Student: What surface does this minibinder cover on its target, the bacterial large ribosomal subunit protein uL23?

The target sequence is: MNLTPYDIIIRPIITEKSSRQMENNKYTFEVNKDANKIQIKKAISEIFKVKVDSVHTIKVRSKPKRLGVHLGRSRSWKKAIVTLKPGERIEFFEGANI

The starting binder is: EVKVERYDFNLLGWEVLAILLISPDKIRVFIRLKKGDKVIYLYIFFKEPKEDYLLLIIKKIKETIEKYKDKKQKVVEITIN

A model of the two together, with the target as the first chain:
């Protein structure tokens, strides 16, 4: 699978926990399972026009479930917690209740 | 090749901030809808390119606003085949 920089970020994650982490300049995303920290850092910088300090990745475990007509598993997925450089903010998240 | 398009406009009294990730085989859309202290996050995933994707996006924004306008915060995810 060829990953382009923009295939790396799947979606922003907005939860009560991730919203609280924004107070510490940390933003949470679902990312392609094959993406590494360098690719994630570059993709976030390009998509949101911000300077990234660091990236922490977490593999979220797959669980059994029904998928349509088949028994299957919930997909495993990769979460990225992205810390921005001081003074940086992602405008897209400005509106979440903190 | 992959393109990033950004839009910032008002629709039905809501501030709309949209980021589109457009590739040859799919389109991902991240949308924040804001009115006062209310916010709706709308994520749209097109499994294949659609010629009329901009019209479809506007349609989904309108439907989402009408459905969730009374919520303080909501996250909505839609997949279009």
């Amino acid at each position: 699978m060829n990953l382009t920089p923009y295939d790396i970020i799947i979606r922003p994650i907005i939860t009560e926990k991730s919203s609280r982490q924004m107070e510490n300049n940390k933003y949470t995303f679902e990312v392609n399972k094959d993406a590494n920290k360098i690719q994630i850092k570059k993709a976030i910088s390009e998509i949101f026009k911000v300077k990234v300090d660091s990236v922490h990745t977490i593999k979220v475990r797959s669980k059994p479930k029904r998928l349509g007509v088949h028994l299957g598993r919930s997909r495993s997925w990769k979460k990225a917690i992205v810390t921005l450089k001081p003074g940086e903010r992602i405008e897209f998240f400005e509106g979440a209740n903190i | 090749e992959v393109k990033v398009e950004r839009y910032d406009f008002n629709l039905l009294g809501w501030e709309v901030l949209a980021i589109l990730l457009i590739s040859p085989d799919k389109i991902r859309v991240f949308i924040r809808l804001k009115k006062g202290d209310k916010v709706i996050y709308l994520y749209i995933f097109f499994k294949e390119p659609k010629e009329d994707y901009l019209l479809l996006i506007i349609k989904k924004i309108k439907e989402t606003i009408e459905k969730y306008k009374d919520k303080k915060q909501k996250v909505v995810e839609i997949t279009i085949n």

Tutor: It lays a sheet of strands across a largely hydrophobic patch, including target Tyr6, Pro12, Ile14, Ile47 and Phe92, with charged Arg11 and Glu91 alongside. Every structure and outcome here is a computational prediction, and none comes from an assay.

Student: What happens with the substitutions R28W and Y41V, in the binder's third and fourth strands?

Tutor: Predicted binding is greatly reduced. Originally, binder Arg28 rests on target Ile10, while binder Tyr41 covers target Ile14 and Phe92 and hydrogen bonds to the Ala96 backbone. The variant cannot be placed reliably, so there are no new contacts to interpret, and neither substitution can be blamed alone. The start remains the current lead.

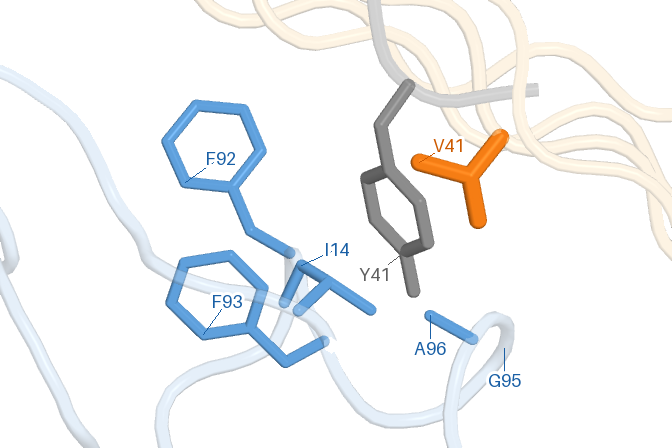
Binder substitution Y41V is shown with the old side chain gray, the new one orange, and target residues including Ile14, Phe92 and Ala96 blue. The close-ups each come from a single predicted structure, whose polar contacts are dashed; the text counts only contacts that most of the models share.

Student: What about Q73F, in the fifth strand?

Tutor: This step improves predicted binding and becomes the current lead. Binder Gln73 hydrogen bonds to the backbone of target Asn97, whereas phenylalanine lies against target Ile14 and Ile98. Burying those hydrophobic side chains probably outweighs the lost bond. Binder Tyr41 also gains a hydrogen bond to the target's Phe92 backbone.

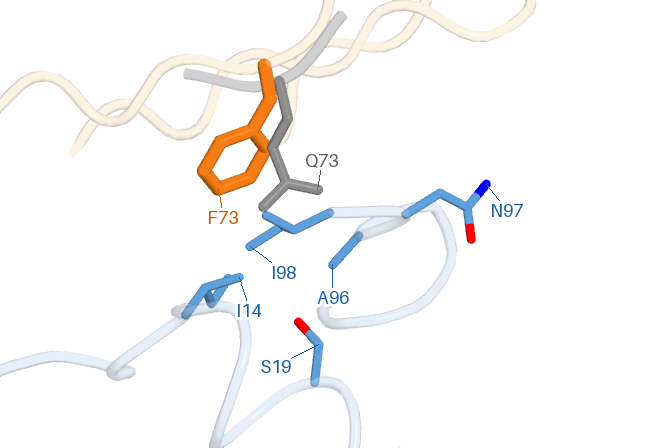
Binder Q73F appears with target Ile14, Asn97 and Ile98.

Student: How does D8K, in the first strand, fare together with Y41F?

Tutor: Predicted binding is improved, and both carry forward. Binder Asp8 puts a negative charge near target Glu91, and lysine turns that likely repulsion into a salt bridge. Binder Phe41 keeps the ring contacts with target Ile14, Phe92 and Ala96, giving up tyrosine's bonds to the backbone. Elsewhere, binder Arg28 gains a hydrogen bond to the target's Tyr6 backbone. The charge reversal is a plausible cause, but this step does not isolate it.

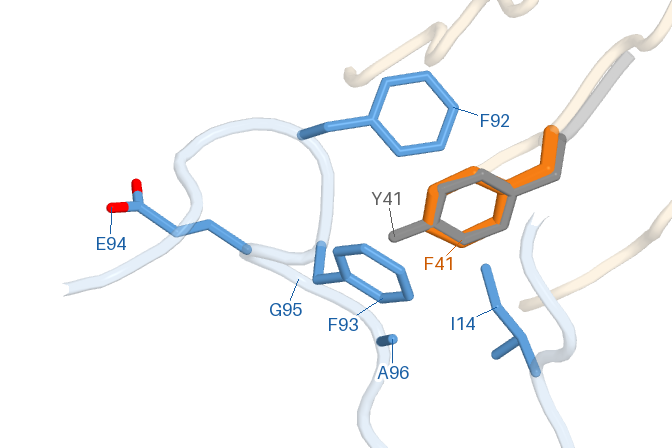
Binder Y41F is drawn with target Ile14, Phe92, Phe93 and Ala96.

Student: And K8E on its own?

Tutor: It reduces predicted binding, so binder Lys8 stays. The salt bridge with target Glu91 gives way to neighbouring negative charges, which suggests that charge matters here. Hydrogen bonds from binder Arg6 and Arg28 to the backbones of target Glu46 and Tyr6, respectively, also disappear.

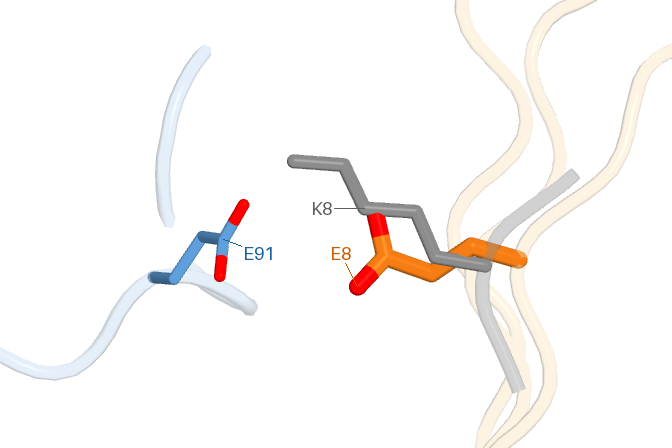
Binder K8E is shown beside target Glu91.

Student: What does L17F do in the second strand?

Tutor: Predicted binding is essentially unchanged. Either side chain rests on target Glu91 and Phe92. Although binder Ile19 now touches that Phe92 too, the ring seems to add little to what leucine supplies. The current lead keeps Leu17.

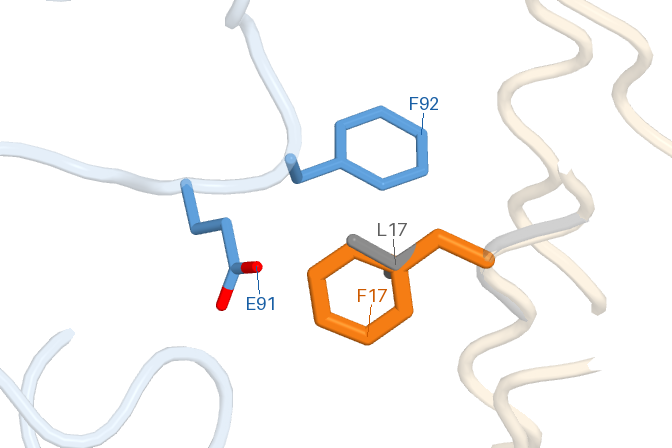
Binder L17F appears with target Glu91 and Phe92.

Student: How about F30W, in the third strand?

Tutor: That leaves predicted binding about the same, and binder Phe30 stays. It already spans target Ile9 through Pro12, plus Phe92. Tryptophan also reaches target Ile47 and Phe48 and hydrogen bonds to the Ile10 backbone, while binder Arg28 loses its bond to target Tyr6. There appears to be room for a larger ring, but extra contacts need not bring a benefit.

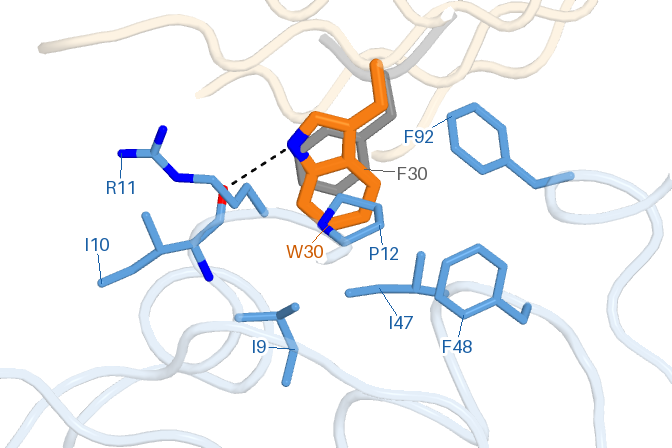
Binder F30W is drawn with target Ile10, Pro12, Ile47, Phe48 and Phe92.

Student: What follows from R6K in the first strand with Y43I in the fourth?

Tutor: Predicted binding is reduced, and neither is kept. Binder Arg6 hydrogen bonds to the backbones of target Glu46 and Ile47, while lysine pairs with target Glu91 instead. Binder Tyr43 covers target Arg11, Pro12 and Phe92 and bonds to the Pro12 backbone, but isoleucine merely touches Pro12. Either loss could matter, and gains elsewhere, such as binder Phe45 meeting target Arg11, apparently fail to compensate.

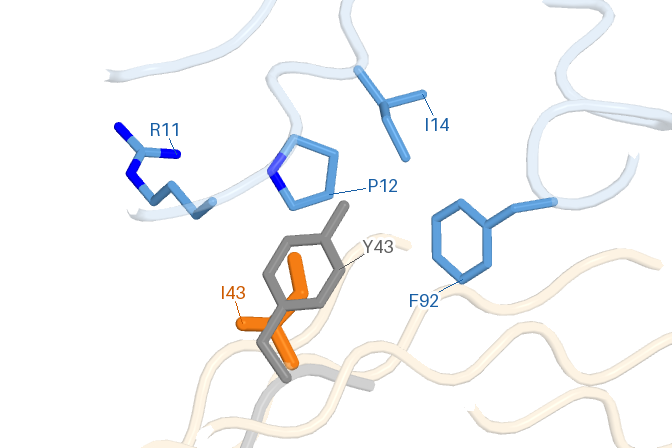
Binder Y43I is shown with target Arg11, Pro12 and Phe92.

Student: Suppose the step combines R32K, in the third strand, with F41H?

Tutor: The pair reduces predicted binding and is dropped. Binder Lys32 preserves arginine's bonds to the target's Glu91 and Glu94 backbones and its contact with Phe92. Binder His41 still meets target Ile14 and Phe92 but loses Ala96, and binder Arg28 and Tyr43 lose their bonds to the target backbone. A smaller, more polar ring may suit this hydrophobic spot less, though its effect is not isolated.

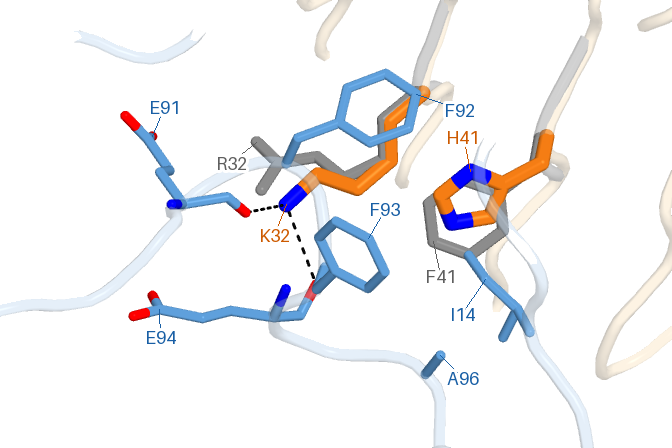
Binder R32K and F41H appear with target Ile14, Glu91, Phe92 and Glu94.

Student: What is the outcome of F30I?

Tutor: A large reduction in predicted binding, so the current lead stands. Isoleucine retains target Pro12 and Phe92 but misses Ile9, Ile10 and Arg11. Binder Leu17 and Tyr43 also come away from target Phe92, suggesting that the ring helps seat its neighbours.

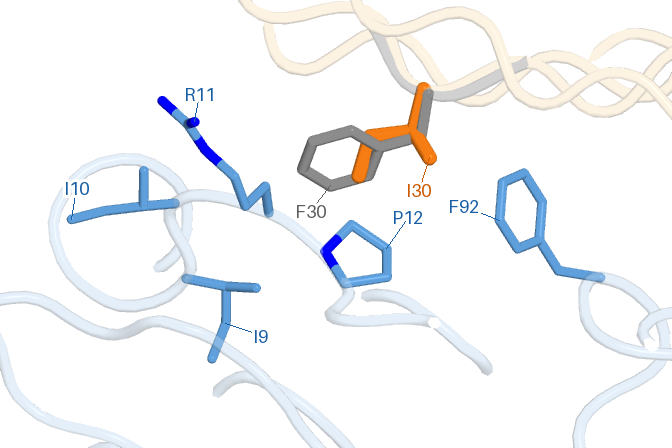
Binder F30I is drawn with target Ile9 through Pro12 and Phe92.

Student: And F30L?

Tutor: Predicted binding is reduced, though less severely, and binder Phe30 remains. Leucine misses the same target residues as isoleucine, but its neighbours keep their hold on target Phe92. Both lack the ring's reach, and leucine, which branches farther from the backbone, may fit the space better than isoleucine.

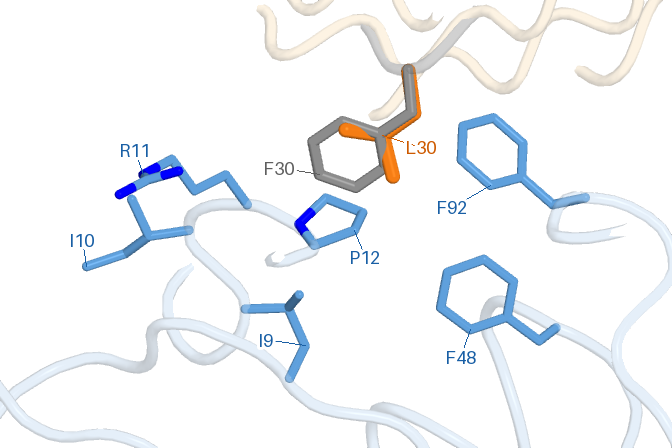
Binder F30L appears with target Ile9 through Pro12, Phe48 and Phe92.

Student: What about V2H, in the binder's opening loop, with F30V?

Tutor: Here predicted binding is sharply reduced, and neither carries forward. Binder His2 touches target Thr4 and Tyr6 just as valine does. Binder Val30 reaches only target Pro12 and Phe92, and binder Tyr43 again loses that Phe92. The resemblance to F30I points toward position 30, without clearing the histidine.

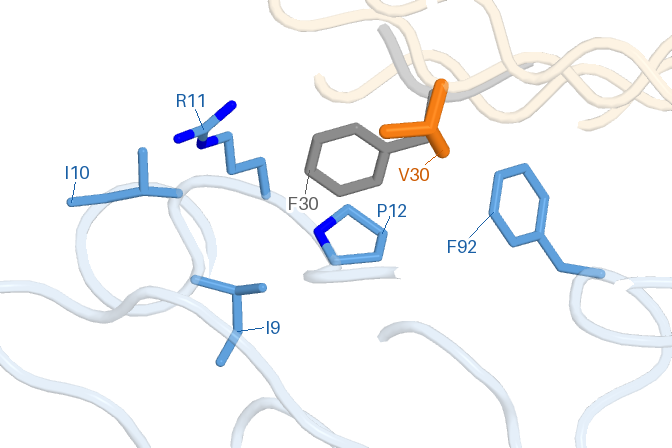
Binder F30V is shown with target Ile9 through Pro12 and Phe92.

Student: How do F41R and Y43A fare together?

Tutor: They greatly reduce predicted binding, so both rings stay. Binder Arg41 still touches target Ile14 and Phe92 and adds hydrogen bonds along the target's Phe92 to Asn97 stretch. Binder Ala43, however, makes no lasting contact, and binder Arg28 and Phe30 no longer rest against target Ile10. The new polar bonds, which compete with water, probably cannot repay the lost packing.

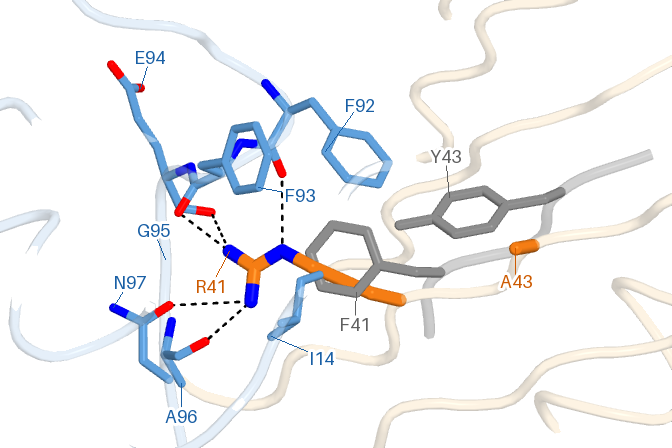
Binder F41R and Y43A appear with target Ile14 and Phe92 through Asn97.

Student: What happens with I31S, in the third strand, plus F73I?

Tutor: Predicted binding is roughly unchanged, and the current lead is retained. Binder position 31 only grazes target Phe92 with either residue. Binder Ile73 keeps target Ile98 and trades Ile14 for Ala96, so another hydrophobic shape may serve there.

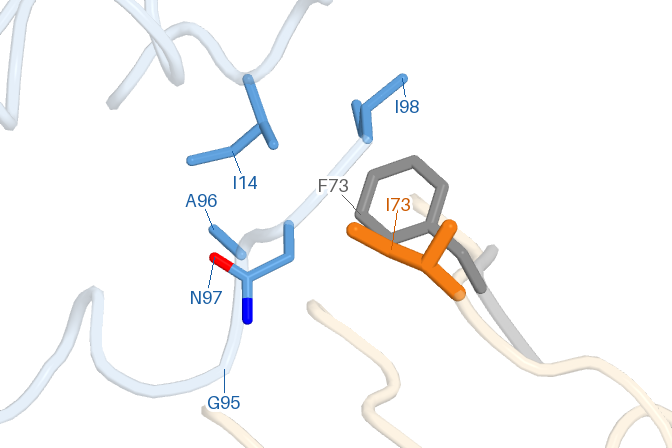
Binder F73I is drawn with target Ile14, Ala96 and Ile98.

Student: What does K8R do?

Tutor: It leaves predicted binding about level, so binder Lys8 stays. Arginine forms the same salt bridge with target Glu91. Taken with the aspartate and glutamate variants, this suggests that positive charge matters more than which side chain carries it.

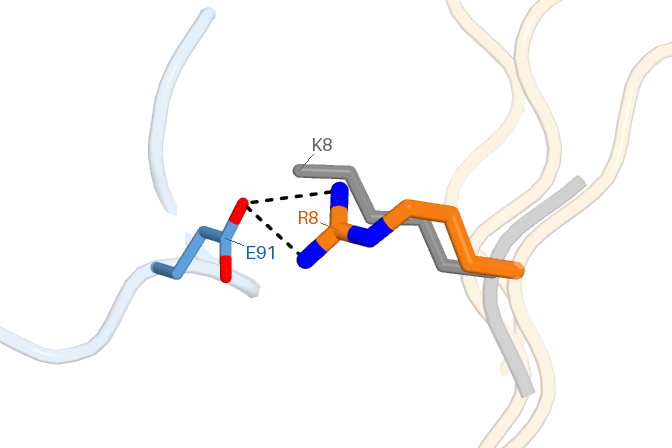
Binder K8R is shown beside target Glu91.

Student: And L21Y, in the second strand, with F73Y?

Tutor: Predicted binding is reduced by a wide margin, and both are set aside. Binder Leu21 sits against target Tyr6 and Ile47. Tyrosine keeps these, adds target Pro5 and hydrogen bonds to the Pro5 and Tyr6 backbones. Binder Tyr73 holds target Ile98 but loses Ile14. The contacts do not readily explain so large a drop, though placing hydroxyls against hydrophobic surface could be costly.

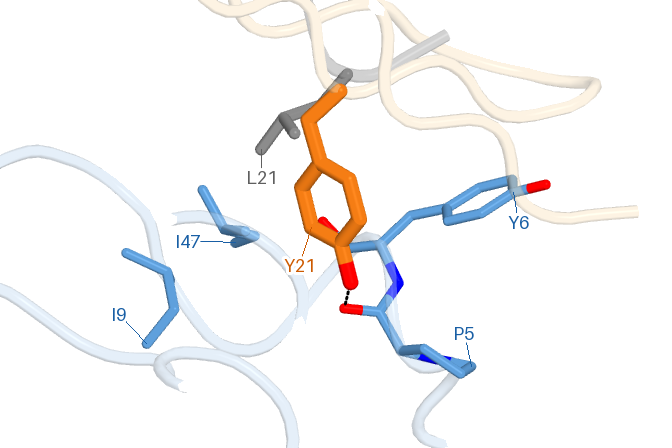
Binder L21Y appears with target Pro5, Tyr6 and Ile47.

Student: What comes of F41L with Y43F?

Tutor: Strongly reduced predicted binding, which leaves the current lead in place. Binder Leu41 loses target Ala96. Binder Phe43, lacking the hydroxyl, loses the bond to the target's Pro12 backbone, along with the Arg11 contact. Binder Phe30 also slips off target Ile9 and Ile10. Hydrophobicity alone seems insufficient for this pair, although the step cannot apportion the loss.

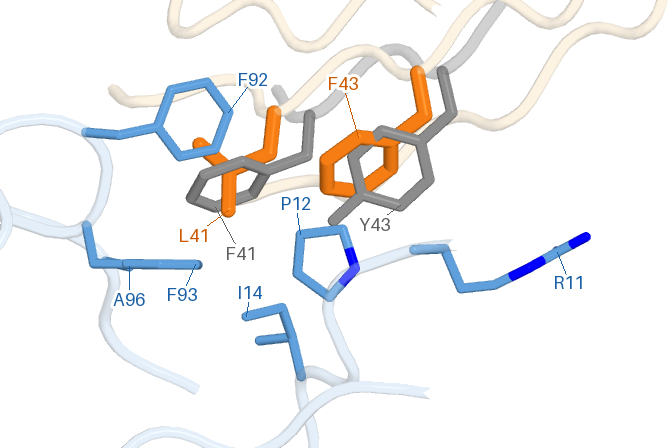
Binder F41L and Y43F are drawn with target Arg11, Pro12, Phe92 and Ala96.

Student: How about V4I, in the first strand, with R28K?

Tutor: Predicted binding is improved, making this the current lead. Binder Val4 only brushes target Ile47, while the longer isoleucine settles against Glu46 and Ile47. Binder Lys28 keeps arginine's bond to the target's Tyr6 backbone, adds bonds to the Ile9 and Ile10 backbones, and leans on Tyr6 instead of Ile10. Binder Phe30 gives up target Ile9 and Ile10, so those contacts appear dispensable here. Fuller packing, an amino group well placed among backbone carbonyls, or both could explain the gain.

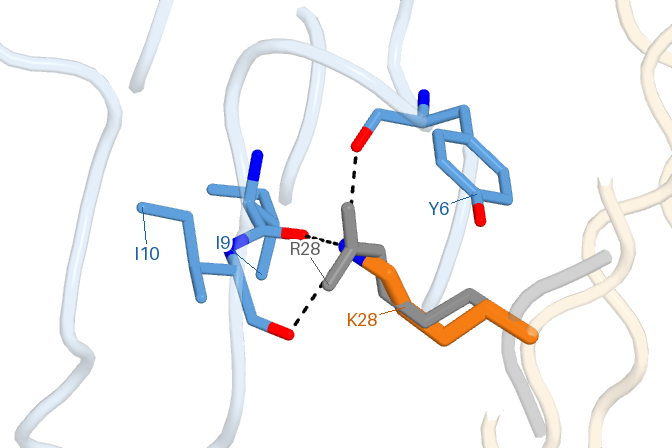
Binder R28K is shown with target Tyr6, Ile9 and Ile10.

Student: What does V2F do?

Tutor: Predicted binding is effectively unchanged, and binder Val2 stays. The ring adds target Pro5 to the existing Thr4 and Tyr6 contacts, but extra bulk in this loop seems to offer little.

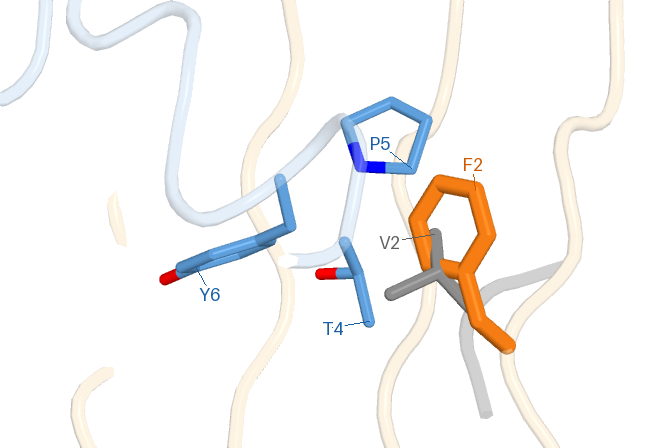
Binder V2F appears with target Thr4, Pro5 and Tyr6.

Student: Which design ranks best overall?

Tutor: The one carrying V4I, D8K, R28K, Y41F and Q73F. Its predicted binding is greatly improved over the start, and its interface is modelled with confidence.

Its sequence is: EVKIERYKFNLLGWEVLAILLISPDKIKVFIRLKKGDKVIFLYIFFKEPKEDYLLLIIKKIKETIEKYKDKKFKVVEITIN

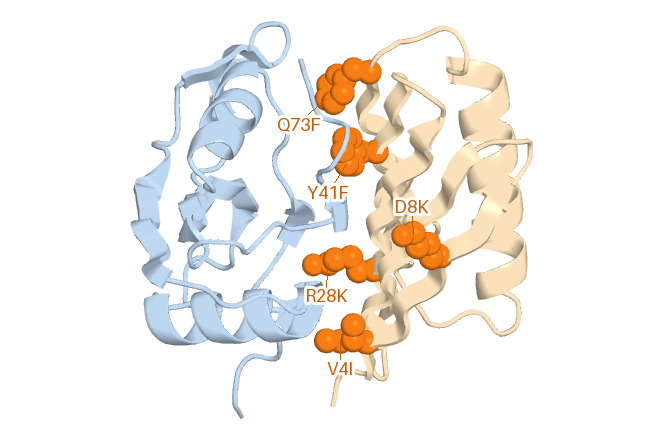
The whole complex shows the target pale blue and the binder pale orange, with side chains that differ from the start as orange spheres.

Student: So what does this target want from a binder?

Tutor: The predictions favor an aromatic core, with binder Phe30, Phe41 and Tyr43 covering target Pro12, Ile14 and Phe92. Position 30 accepts tryptophan, while tyrosine at 43 supplies both a ring and a bond to the target backbone. Around that core, they favor a hydrophobic residue at binder position 73 against target Ile98, and lysine or arginine at binder position 8 opposite target Glu91. Binder Ile4 and Lys28 are favored as a pair, with Arg6 and Leu21 retained.

They argue against an acidic residue at binder position 8, smaller aliphatic side chains at 30 and, on the evidence of paired substitutions, small or strongly polar replacements at 41 or giving up Tyr43. Added bulk or hydrogen bonds alone do not guarantee improved predicted binding.